# Side-chain swaps in a nanobody against an anti-sigma factor antagonist

The target was an anti-sigma factor antagonist from Actinophytocola.

Target sequence: MSSGELLTVRKDLRDEALVVHVAGEVDLATTLSLGEELAGVEHTVSPPARIVVDTTDVTFLASAGLSLLMDLHQRCAGAGVELRVVAGNRVVRRTLDLSGLTPILNVVDDMDAALAPA

Starting nanobody, numbered sequentially rather than by an antibody scheme: QVQLVESGGGLVQAGASLRLSCAASGSFDGIKIYAMGWYRQAPGKQRELVAAIAYFDGKTNYADSVKGRFTISRDRAKNMVYLQMNSLKPEDTAVYYCNFMYAEDGDFNVSWGQGTQVTVSS

Co-folded model of the target and the binder:
């Protein structure tokens, strides 16, 4: 099995959001699986409900994972659905900051901020 | 590969305006553009974000130091990004760089320009 033994995805549909909890390594070996888990999620909720990608337990985020997040951002924008990304851990936050994507993605520090009213 | 060329820099007095342009060229086959940005670097300092704009929906983000004075925009048809800089201050003096953030072959890439000098005298 790919590095995917180190990647898990759990989806939690709530009244205010679909929360996608991602844990482990996001790299070339795991991005196909993560991409499949994210496919179509922008259609699972109606505004003001949103999509939250929780990266709290992500231990590594490669450049292919950045592309998945940006692809999701664009799909959500096209569907009129808000996306928030929880990136409270230093590993993910540094990768987002170095890539220049933090100002583009709606990045928050924790789940409380992700679920807070607009 | 996407190549970027900045233009529009120069020497101006405090309070003046400048408009920077960034032209992207090269092959766009298989490229999905995510966002464009302007960064600046003053002597002895690290490169810092000035403004960024999402390619698809036009969502913008600005450094606090430039909010209300600078405006980023883009022309998707021409693959151009612009920075309108109003009410310039001496502390805006820096080399300004544009970048494009994109996917190529499913992988995230960033291309940077070589920079354009902006100098604001008091």
């Amino acid at each position: 099995m790919s590095s995917g033994e180190l990647l898990t995805v759990r989806k939690d549909l709530r009244d205010e959001a679909l929360v996608v909890h991602v844990a482990g390594e996001v790299d070339l070996a795991t991005t196909l699986s993560l991409g499949e888990e994210l496919a179509g999620v922008e259609h699972t909720v109606s505004p003001p409900a949103r999509i939250v990608v929780d990266t709290t337990d992500v231990t590594f985020l490669a450049s292919a994972g950045l592309s998945l997040l940006m692809d999701l951002h664009q799909r959500c924008a096209g569907a009129g659905v808000e996306l928030r990304v929880v990136a409270g851990n230093r590993v993910v936050r540094r990768t987002l900051d170095l890539s220049g994507l933090t100002p583009i993605l709606n990045v928050v520090d924790d789940m409380d901020a992700a679920l807070a009213p607009a | 590969q996407v190549q970027l060329v900045e233009s529009g820099g120069g020497l101006v007095q405090a309070g003046a305006s400048l408009r920077l342009s960034c032209a992207a060229s090269g092959s766009f086959d298989g490229i999905k553009i995510y966002a464009m940005g302007w960064y600046r670097q003053a002597p002895g300092k690290q490169r810092e974000l000035v403004a960024a704009i999402a390619y698809f929906d036009g969502k913008t983000n600005y450094a606090d130091s430039v909010k209300g004075r600078f405006t980023i925009s883009r022309d998707r048809a021409k693959n151009m990004v612009y920075l309108q800089m109003n009410s310039l201050k001496p502390e805006d003096t820096a080399v300004y760089y544009c970048n494009f953030m994109y996917a190529e072959d499913g992988d995230f890439n960033v291309s940077w320009g070589q920079g354009t000098q902006v100098t604001v005298s008091s």

All structures and binding effects here were computed, not measured, and may be mistaken.

## Trial 1: Tyr34 to Val

The binder's Tyr34, in CDR1, lay against target residues Ser67, Met70, Asp71 and Gln74, and hydrogen-bonded to Asp71 and the Ser67 backbone. Swapping it for valine gave a poorer predicted binder than the starting design. The variant could not be placed reliably on the target. Valine is short and has no hydroxyl, so it probably could supply neither the packing nor the bonds.

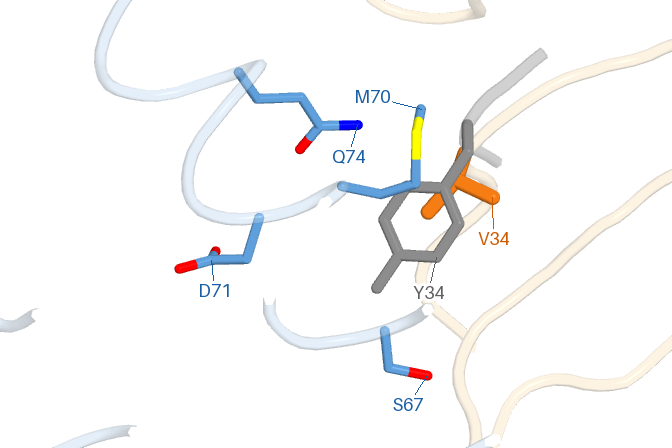
Tyr34 to Val, with the old side chain in gray, the new one in orange, and target residues Ser67, Met70, Asp71 and Gln74 in blue. Dashes in these pictures mark polar contacts in a single prediction; a bond that most other predictions lack is treated as absent in the text.

## Trial 2: Met101 to Lys

In CDR3, the binder's Met101 rested on Gly100 of a target loop. With lysine there, predicted affinity was higher, and this design became the running best. Lys101 kept the Gly100 contact, while the binder's Asn61 lost a hydrogen bond to the backbone of target Pro103. The contacts did not explain the gain, though lysine may have preserved methionine's reach while adding a favorable charge.

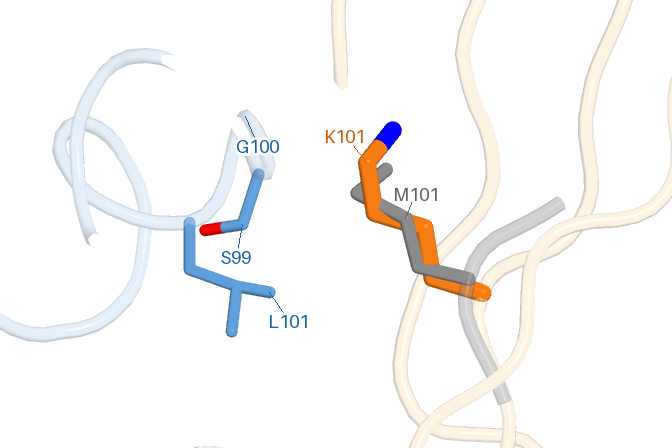
Met101 to Lys, shown with target residues Ser99, Gly100 and Leu101.

## Trial 3: Lys101 to Asp

The binder's new Lys101, lying against target Gly100, was next replaced by aspartate. The predicted effect was strongly negative, and no dependable binding arrangement emerged. Taken together, methionine, lysine and aspartate suggested that this position needed a long side chain, disfavored a negative charge, or both.

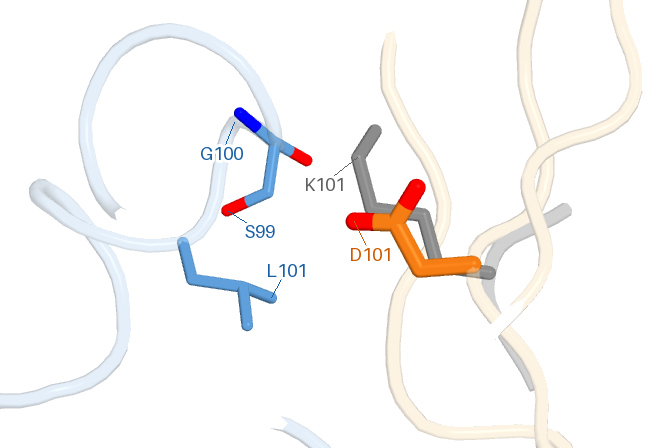
Lys101 to Asp, shown with target residues Ser99, Gly100 and Leu101.

## Trial 4: Ala103 to Asn

Ala103, in the binder's CDR3, only grazed target Ser67. An asparagine in its place left predicted affinity about level with the running best, and the swap was not kept. Asn103 did form a hydrogen bond to Ser67. Polar groups give up bonds to water when they pair, which may explain why the new bond brought no clear benefit.

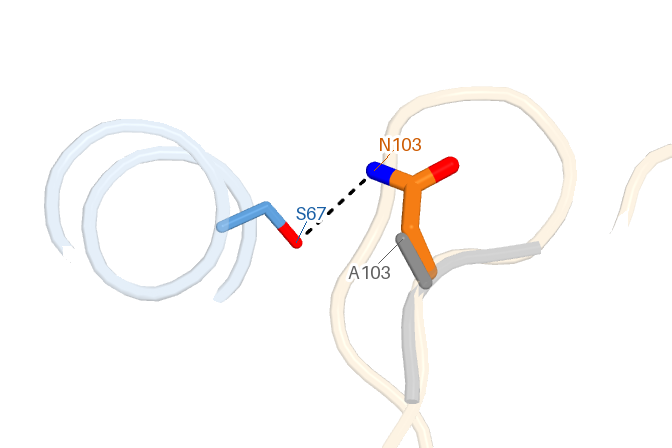
Ala103 to Asn, shown with target residue Ser67.

## Trial 5: Ala35 to Ser

The binder's Ala35, in CDR1, packed against target Ile104. The serine variant was predicted to bind more weakly than the running best, and its position on the target was uncertain. Serine adds only a hydroxyl, but that polar group was probably a poor neighbor for the hydrocarbon side chain of isoleucine.

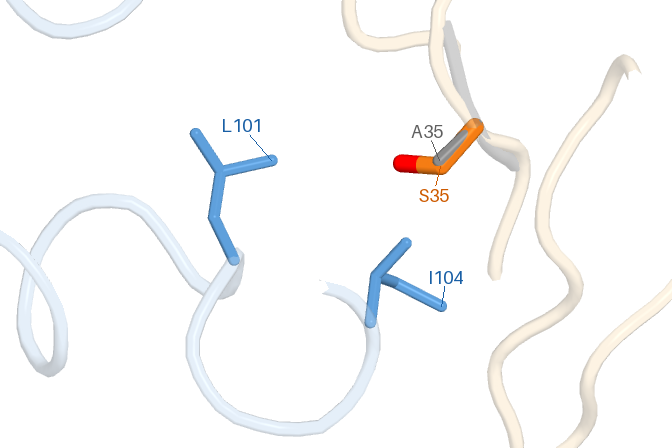
Ala35 to Ser, shown with target residues Leu101 and Ile104.

## Trial 6: Gly106 to Asn

Gly106, in the binder's CDR3, made only glancing contact with target Ala64 and Ser67. Changing it to asparagine had a roughly neutral predicted effect, so glycine stayed. Asn106 brushed the same residues just as lightly, suggesting that the added side chain found little to engage.

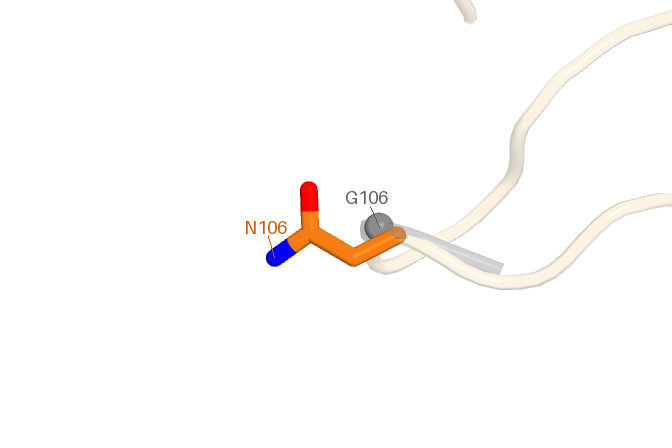
Gly106 to Asn, with no target residue near enough to be drawn.

## Trial 7: Ala54 to Asp

In CDR2, the binder's Ala54 sat against target Ile104. With aspartate in its place, the design was predicted to bind more tightly, and it became the running best, carrying Lys101 forward too. Asp54 kept the Ile104 contact and gained a hydrogen bond to target His73, while the backbone of the binder's Ile33 formed one to target Gln74. A carboxylate is a good acceptor for a histidine ring's NH, and adding polar bonds without giving up that packing probably accounted for the gain.

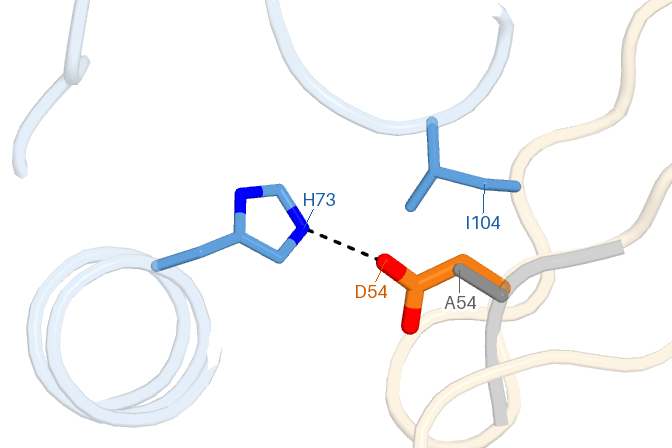
Ala54 to Asp, shown with target residues His73 and Ile104.

## Trial 8: Tyr34 to Trp

The binder's Tyr34, with its packing along the target helix and its bonds to Ser67 and Asp71, was swapped for tryptophan. Predicted affinity was far lower than for the running best. Trp34 touched target Leu66, Ser67 and Met70, but lost both hydrogen bonds and the packing on Asp71 and Gln74. The larger ring apparently could not reproduce tyrosine's fit.

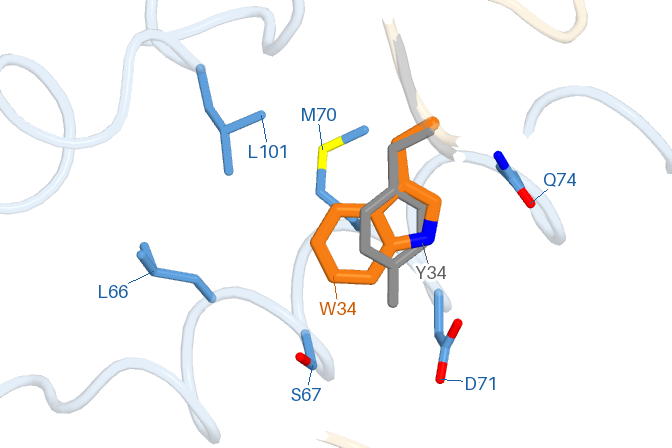
Tyr34 to Trp, shown with target residues Leu66, Ser67, Met70, Asp71, Gln74 and Leu101.

## Trial 9: Gly106 to Glu

The binder's Gly106, still at the fringe of target Ala64 and Ser67, was changed to glutamate. The result was about equal to the running best by the score and was not adopted. Glu106 made the same faint contacts. Since neither an amide nor an acid mattered much here, the side chain probably faced mostly solvent.

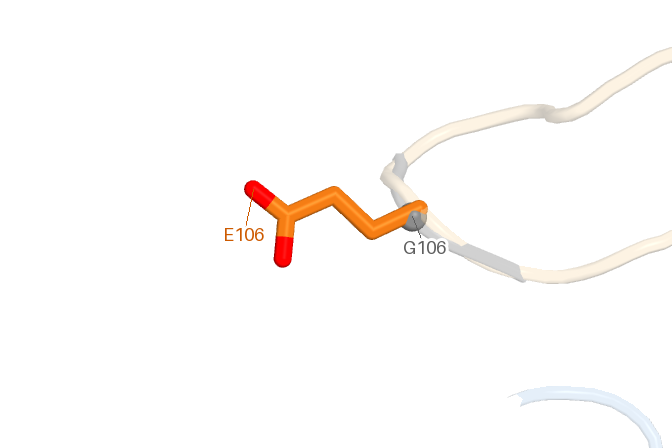
Gly106 to Glu, with no target residue within drawing range.

## Trial 10: Tyr34 to Phe

Swapping the binder's Tyr34 for phenylalanine removed only the hydroxyl from a residue that bonded to target Asp71 and the Ser67 backbone. This made a much poorer predicted binder. Phe34 still packed against Ser67, Met70 and Gln74, but both hydrogen bonds and the Asp71 contact were gone. So small a chemical difference pointed to the hydroxyl as central to tyrosine's contribution.

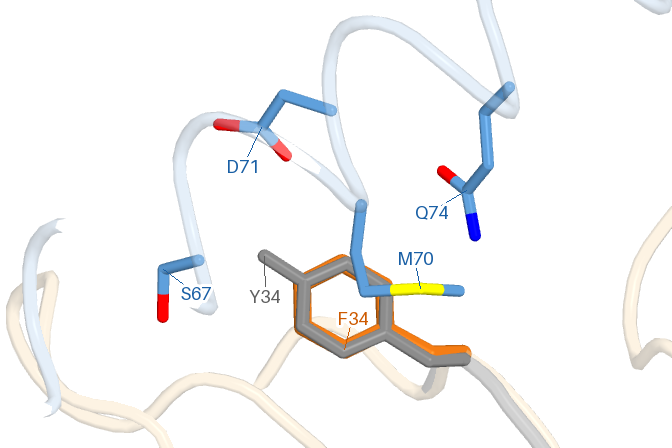
Tyr34 to Phe, shown with target residues Ser67, Met70, Asp71 and Gln74.

## Trial 11: Asp57 to Asn

In the running best, the binder's CDR2 residue Asp57 just brushed target Ala77. The swap to asparagine had a positive predicted effect, and it joined Lys101 and Asp54 in the new running best. Asn57 lightly touched target His73 as well as Ala77, too little to explain the result. One possibility was that a neutral side chain of similar shape eased repulsion from the binder's own Asp54.

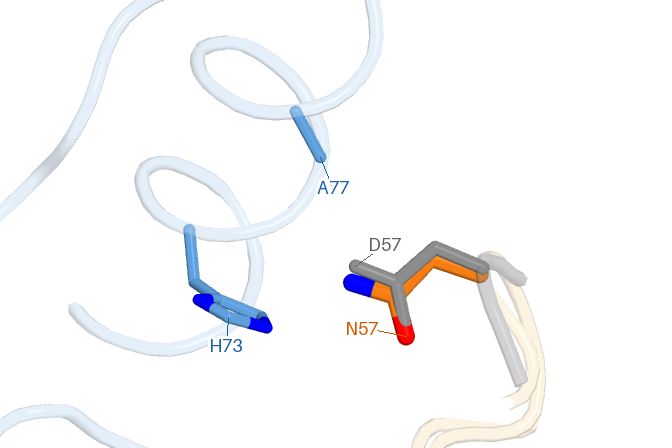
Asp57 to Asn, shown with target residues His73 and Ala77.

## Trial 12: Tyr55 to Ser

Tyr55, in the binder's CDR2, had no lasting contact with the target. Replacing it with serine gave a design inferior by the score to the running best. Ser55 had no such contact either, so the interface offered no direct explanation. The ring may have helped to shape the loop that presented Asp54 and Phe56.

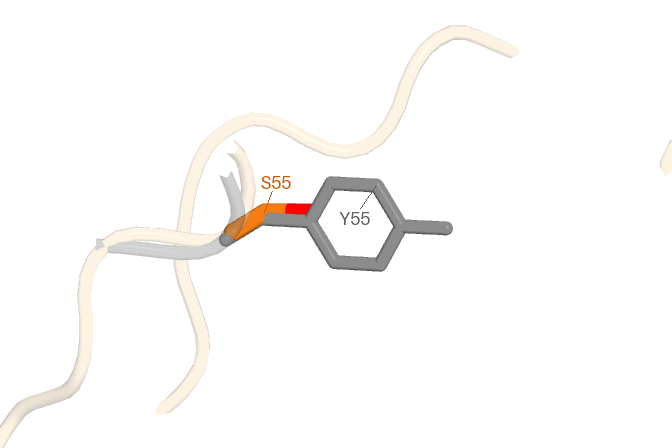
Tyr55 to Ser, with no target residue close enough to appear.

## Trial 13: Glu104 to Asp

The binder's Glu104, in CDR3, made no consistent contact with the target. Shortening it to aspartate left predicted affinity essentially unchanged, and glutamate was retained. Asp104 also stayed clear of the target, although the backbone of the binder's Gly106 gained a hydrogen bond to target Ser67. As in trial 4, an extra bond to that serine brought no evident reward.

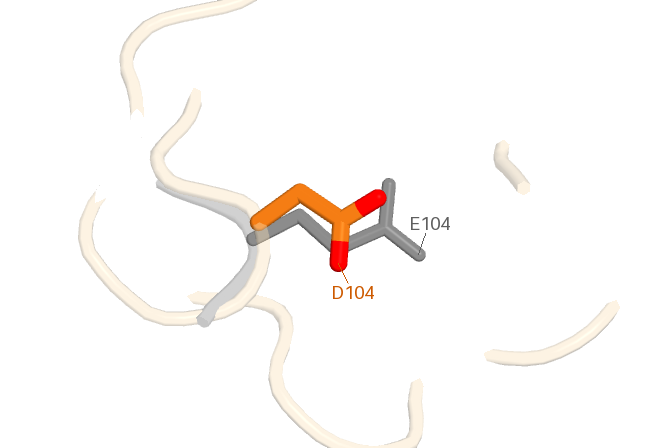
Glu104 to Asp, with no target residue near enough to be shown.

## Trial 14: Asn57 to Gly

The binder's Asn57, in light contact with target His73 and Ala77, was swapped for glycine. The variant was predicted to bind more weakly than the running best, and Gly57 had no persistent contact with the target. Removing the side chain may have cost those small contacts or loosened the loop. Of the residues tried here, the neutral amide fared best.

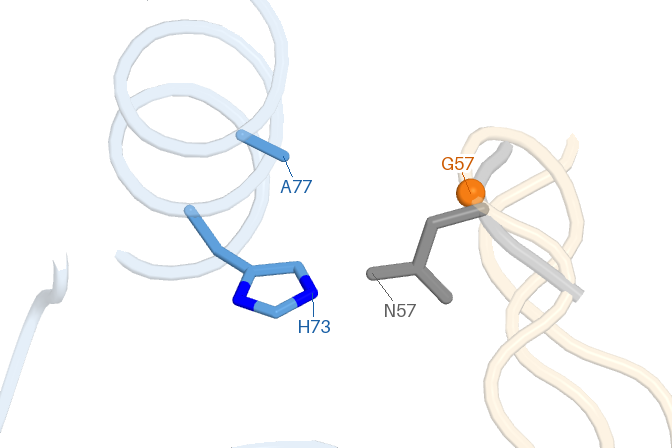
Asn57 to Gly, shown with target residues His73 and Ala77.

## Trial 15: Phe56 to Thr

In CDR2, the binder's Phe56 lay across Gln74, Ala77 and Gly78 of a target helix. The threonine variant was a comparable predicted binder and did not displace the running best. Thr56 gave up the ring's packing but hydrogen-bonded to Gln74, so one kind of interaction seemed to compensate for the other.

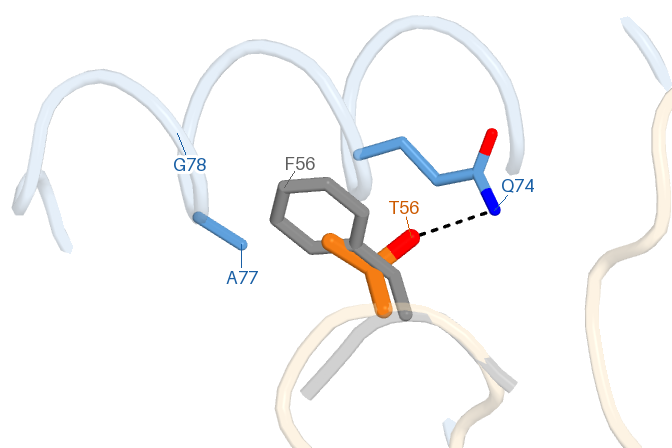
Phe56 to Thr, shown with target residues Gln74, Ala77 and Gly78.

## Trial 16: Tyr34 to Leu

Leucine was tried in place of the binder's Tyr34, which still spanned target Ser67, Met70, Asp71 and Gln74. Predicted affinity was much lower, and the modelling did not settle on a trustworthy complex. With valine, tryptophan and phenylalanine, this suggested that hydrophobic bulk was not enough: the site seemed to need a ring holding a hydroxyl at the proper distance.

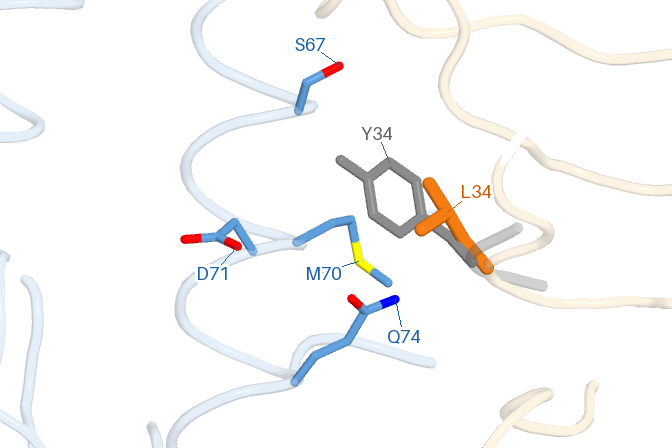
Tyr34 to Leu, shown with target residues Ser67, Met70, Asp71 and Gln74.

## Trial 17: Phe56 to Asp

The binder's Phe56, covering target Gln74, Ala77 and Gly78, was changed to aspartate. The predicted effect was negative, so phenylalanine remained. Asp56 touched Gln74 and hydrogen-bonded to it, but lost Ala77 and Gly78. Threonine had made a similar trade without penalty, which implicated the charge, perhaps because it was costly to strip of water or lay close to the binder's Asp54.

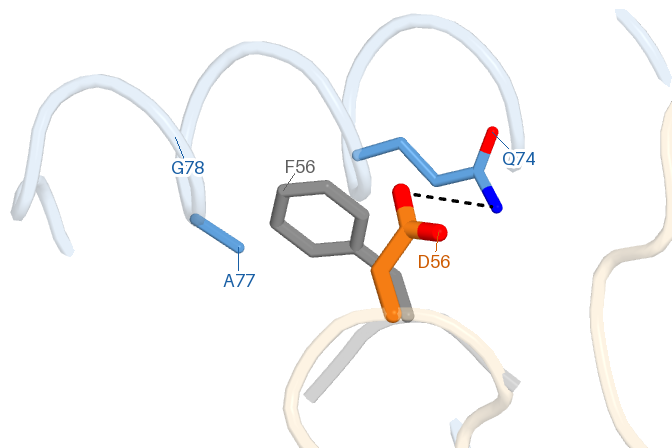
Phe56 to Asp, shown with target residues Gln74, Ala77 and Gly78.

## Trial 18: Phe108 to Leu

Phe108, in the binder's CDR3, nestled among target Ser63, Leu66, Ser99 and Leu101, while its backbone hydrogen-bonded to Ser67. With leucine there, the design was far inferior by the score. Leu108 kept the backbone bond and the Ser63 and Leu66 contacts, but no longer reached Ser99 or Leu101. The binder's Lys101 picked up contact with target Leu101, apparently too little to make up for a ring that bridged helix and loop.

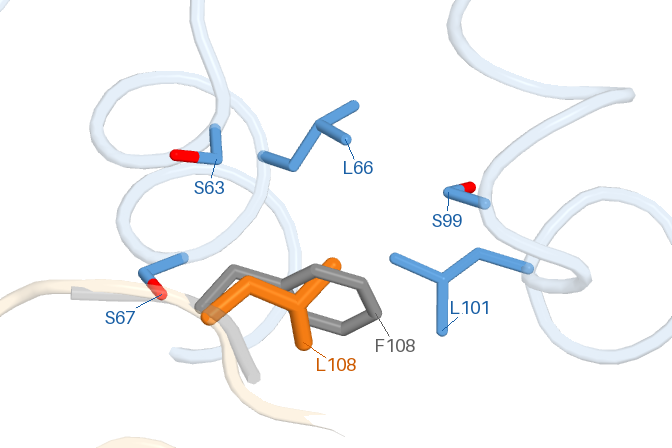
Phe108 to Leu, shown with target residues Ser63, Leu66, Ser67, Ser99 and Leu101.

## Trial 19: Lys32 to Tyr

The binder's Lys32, in CDR1, formed a salt bridge with target Asp71. The tyrosine variant was predicted to bind much more weakly than the running best, and no convincing placement on the target was found. A neutral ring cannot replace an ion pair, so the lost charge was the likely cause, although added bulk may have contributed.

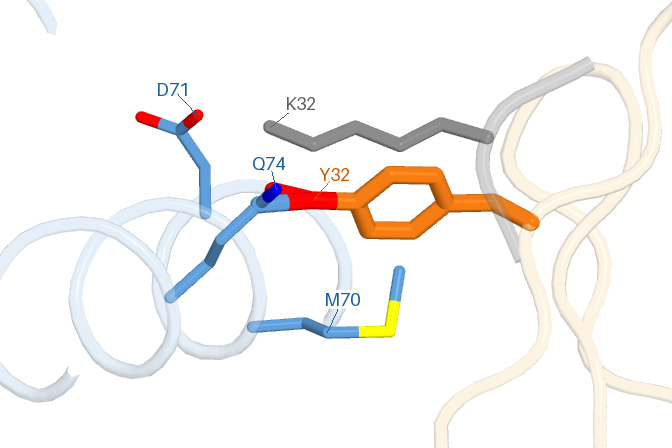
Lys32 to Tyr, shown with target residues Met70, Asp71 and Gln74.

## The final design

The best design overall came from trial 11 and carried Met101 to Lys, Ala54 to Asp and Asp57 to Asn. It was a far better predicted binder than the starting nanobody, and its interface was modelled with confidence.

Final sequence: QVQLVESGGGLVQAGASLRLSCAASGSFDGIKIYAMGWYRQAPGKQRELVAAIDYFNGKTNYADSVKGRFTISRDRAKNMVYLQMNSLKPEDTAVYYCNFKYAEDGDFNVSWGQGTQVTVSS

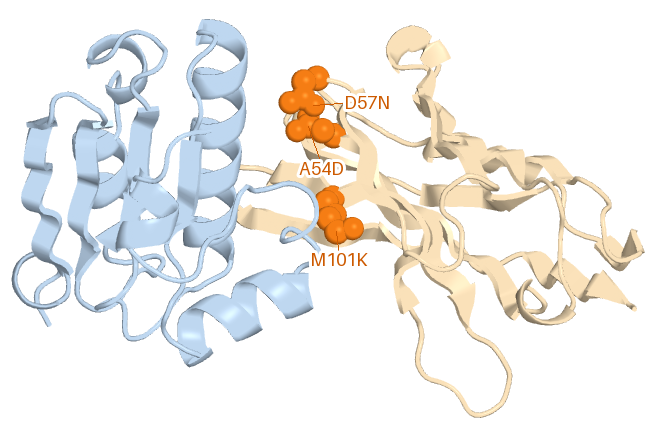
The whole final complex, with the target in pale blue, the binder in pale orange, and side chains that differ from the start as orange spheres.

## What this target wants from a binder

The predictions favored a binder anchored by Tyr34, with both ring and hydroxyl against the target helix; Lys32, paired with target Asp71; and Phe108, reaching from target Leu66 to Leu101. Every swap tried at these positions lowered predicted affinity.

Around those anchors, they favored a small nonpolar residue at binder position 35 against target Ile104, aspartate at 54 to bond with target His73, a neutral amide at 57, and a long, positive side chain at 101 beside target Gly100. Position 56 accepted either phenylalanine or threonine, and positions 103, 104 and 106 were indifferent to the swaps tried. The binder's Leu49 and Asn61 on target Pro103, and its Asp107 bonded to target Ser63 and Ala64, also formed part of the interface but went untested.

The predictions argued against aspartate at binder positions 56, 57 and 101, serine at 35 and 55, and glycine at 57. New hydrogen bonds accompanied a predicted gain at position 54, where packing was preserved, but extra bonds to target Ser67 made no clear difference.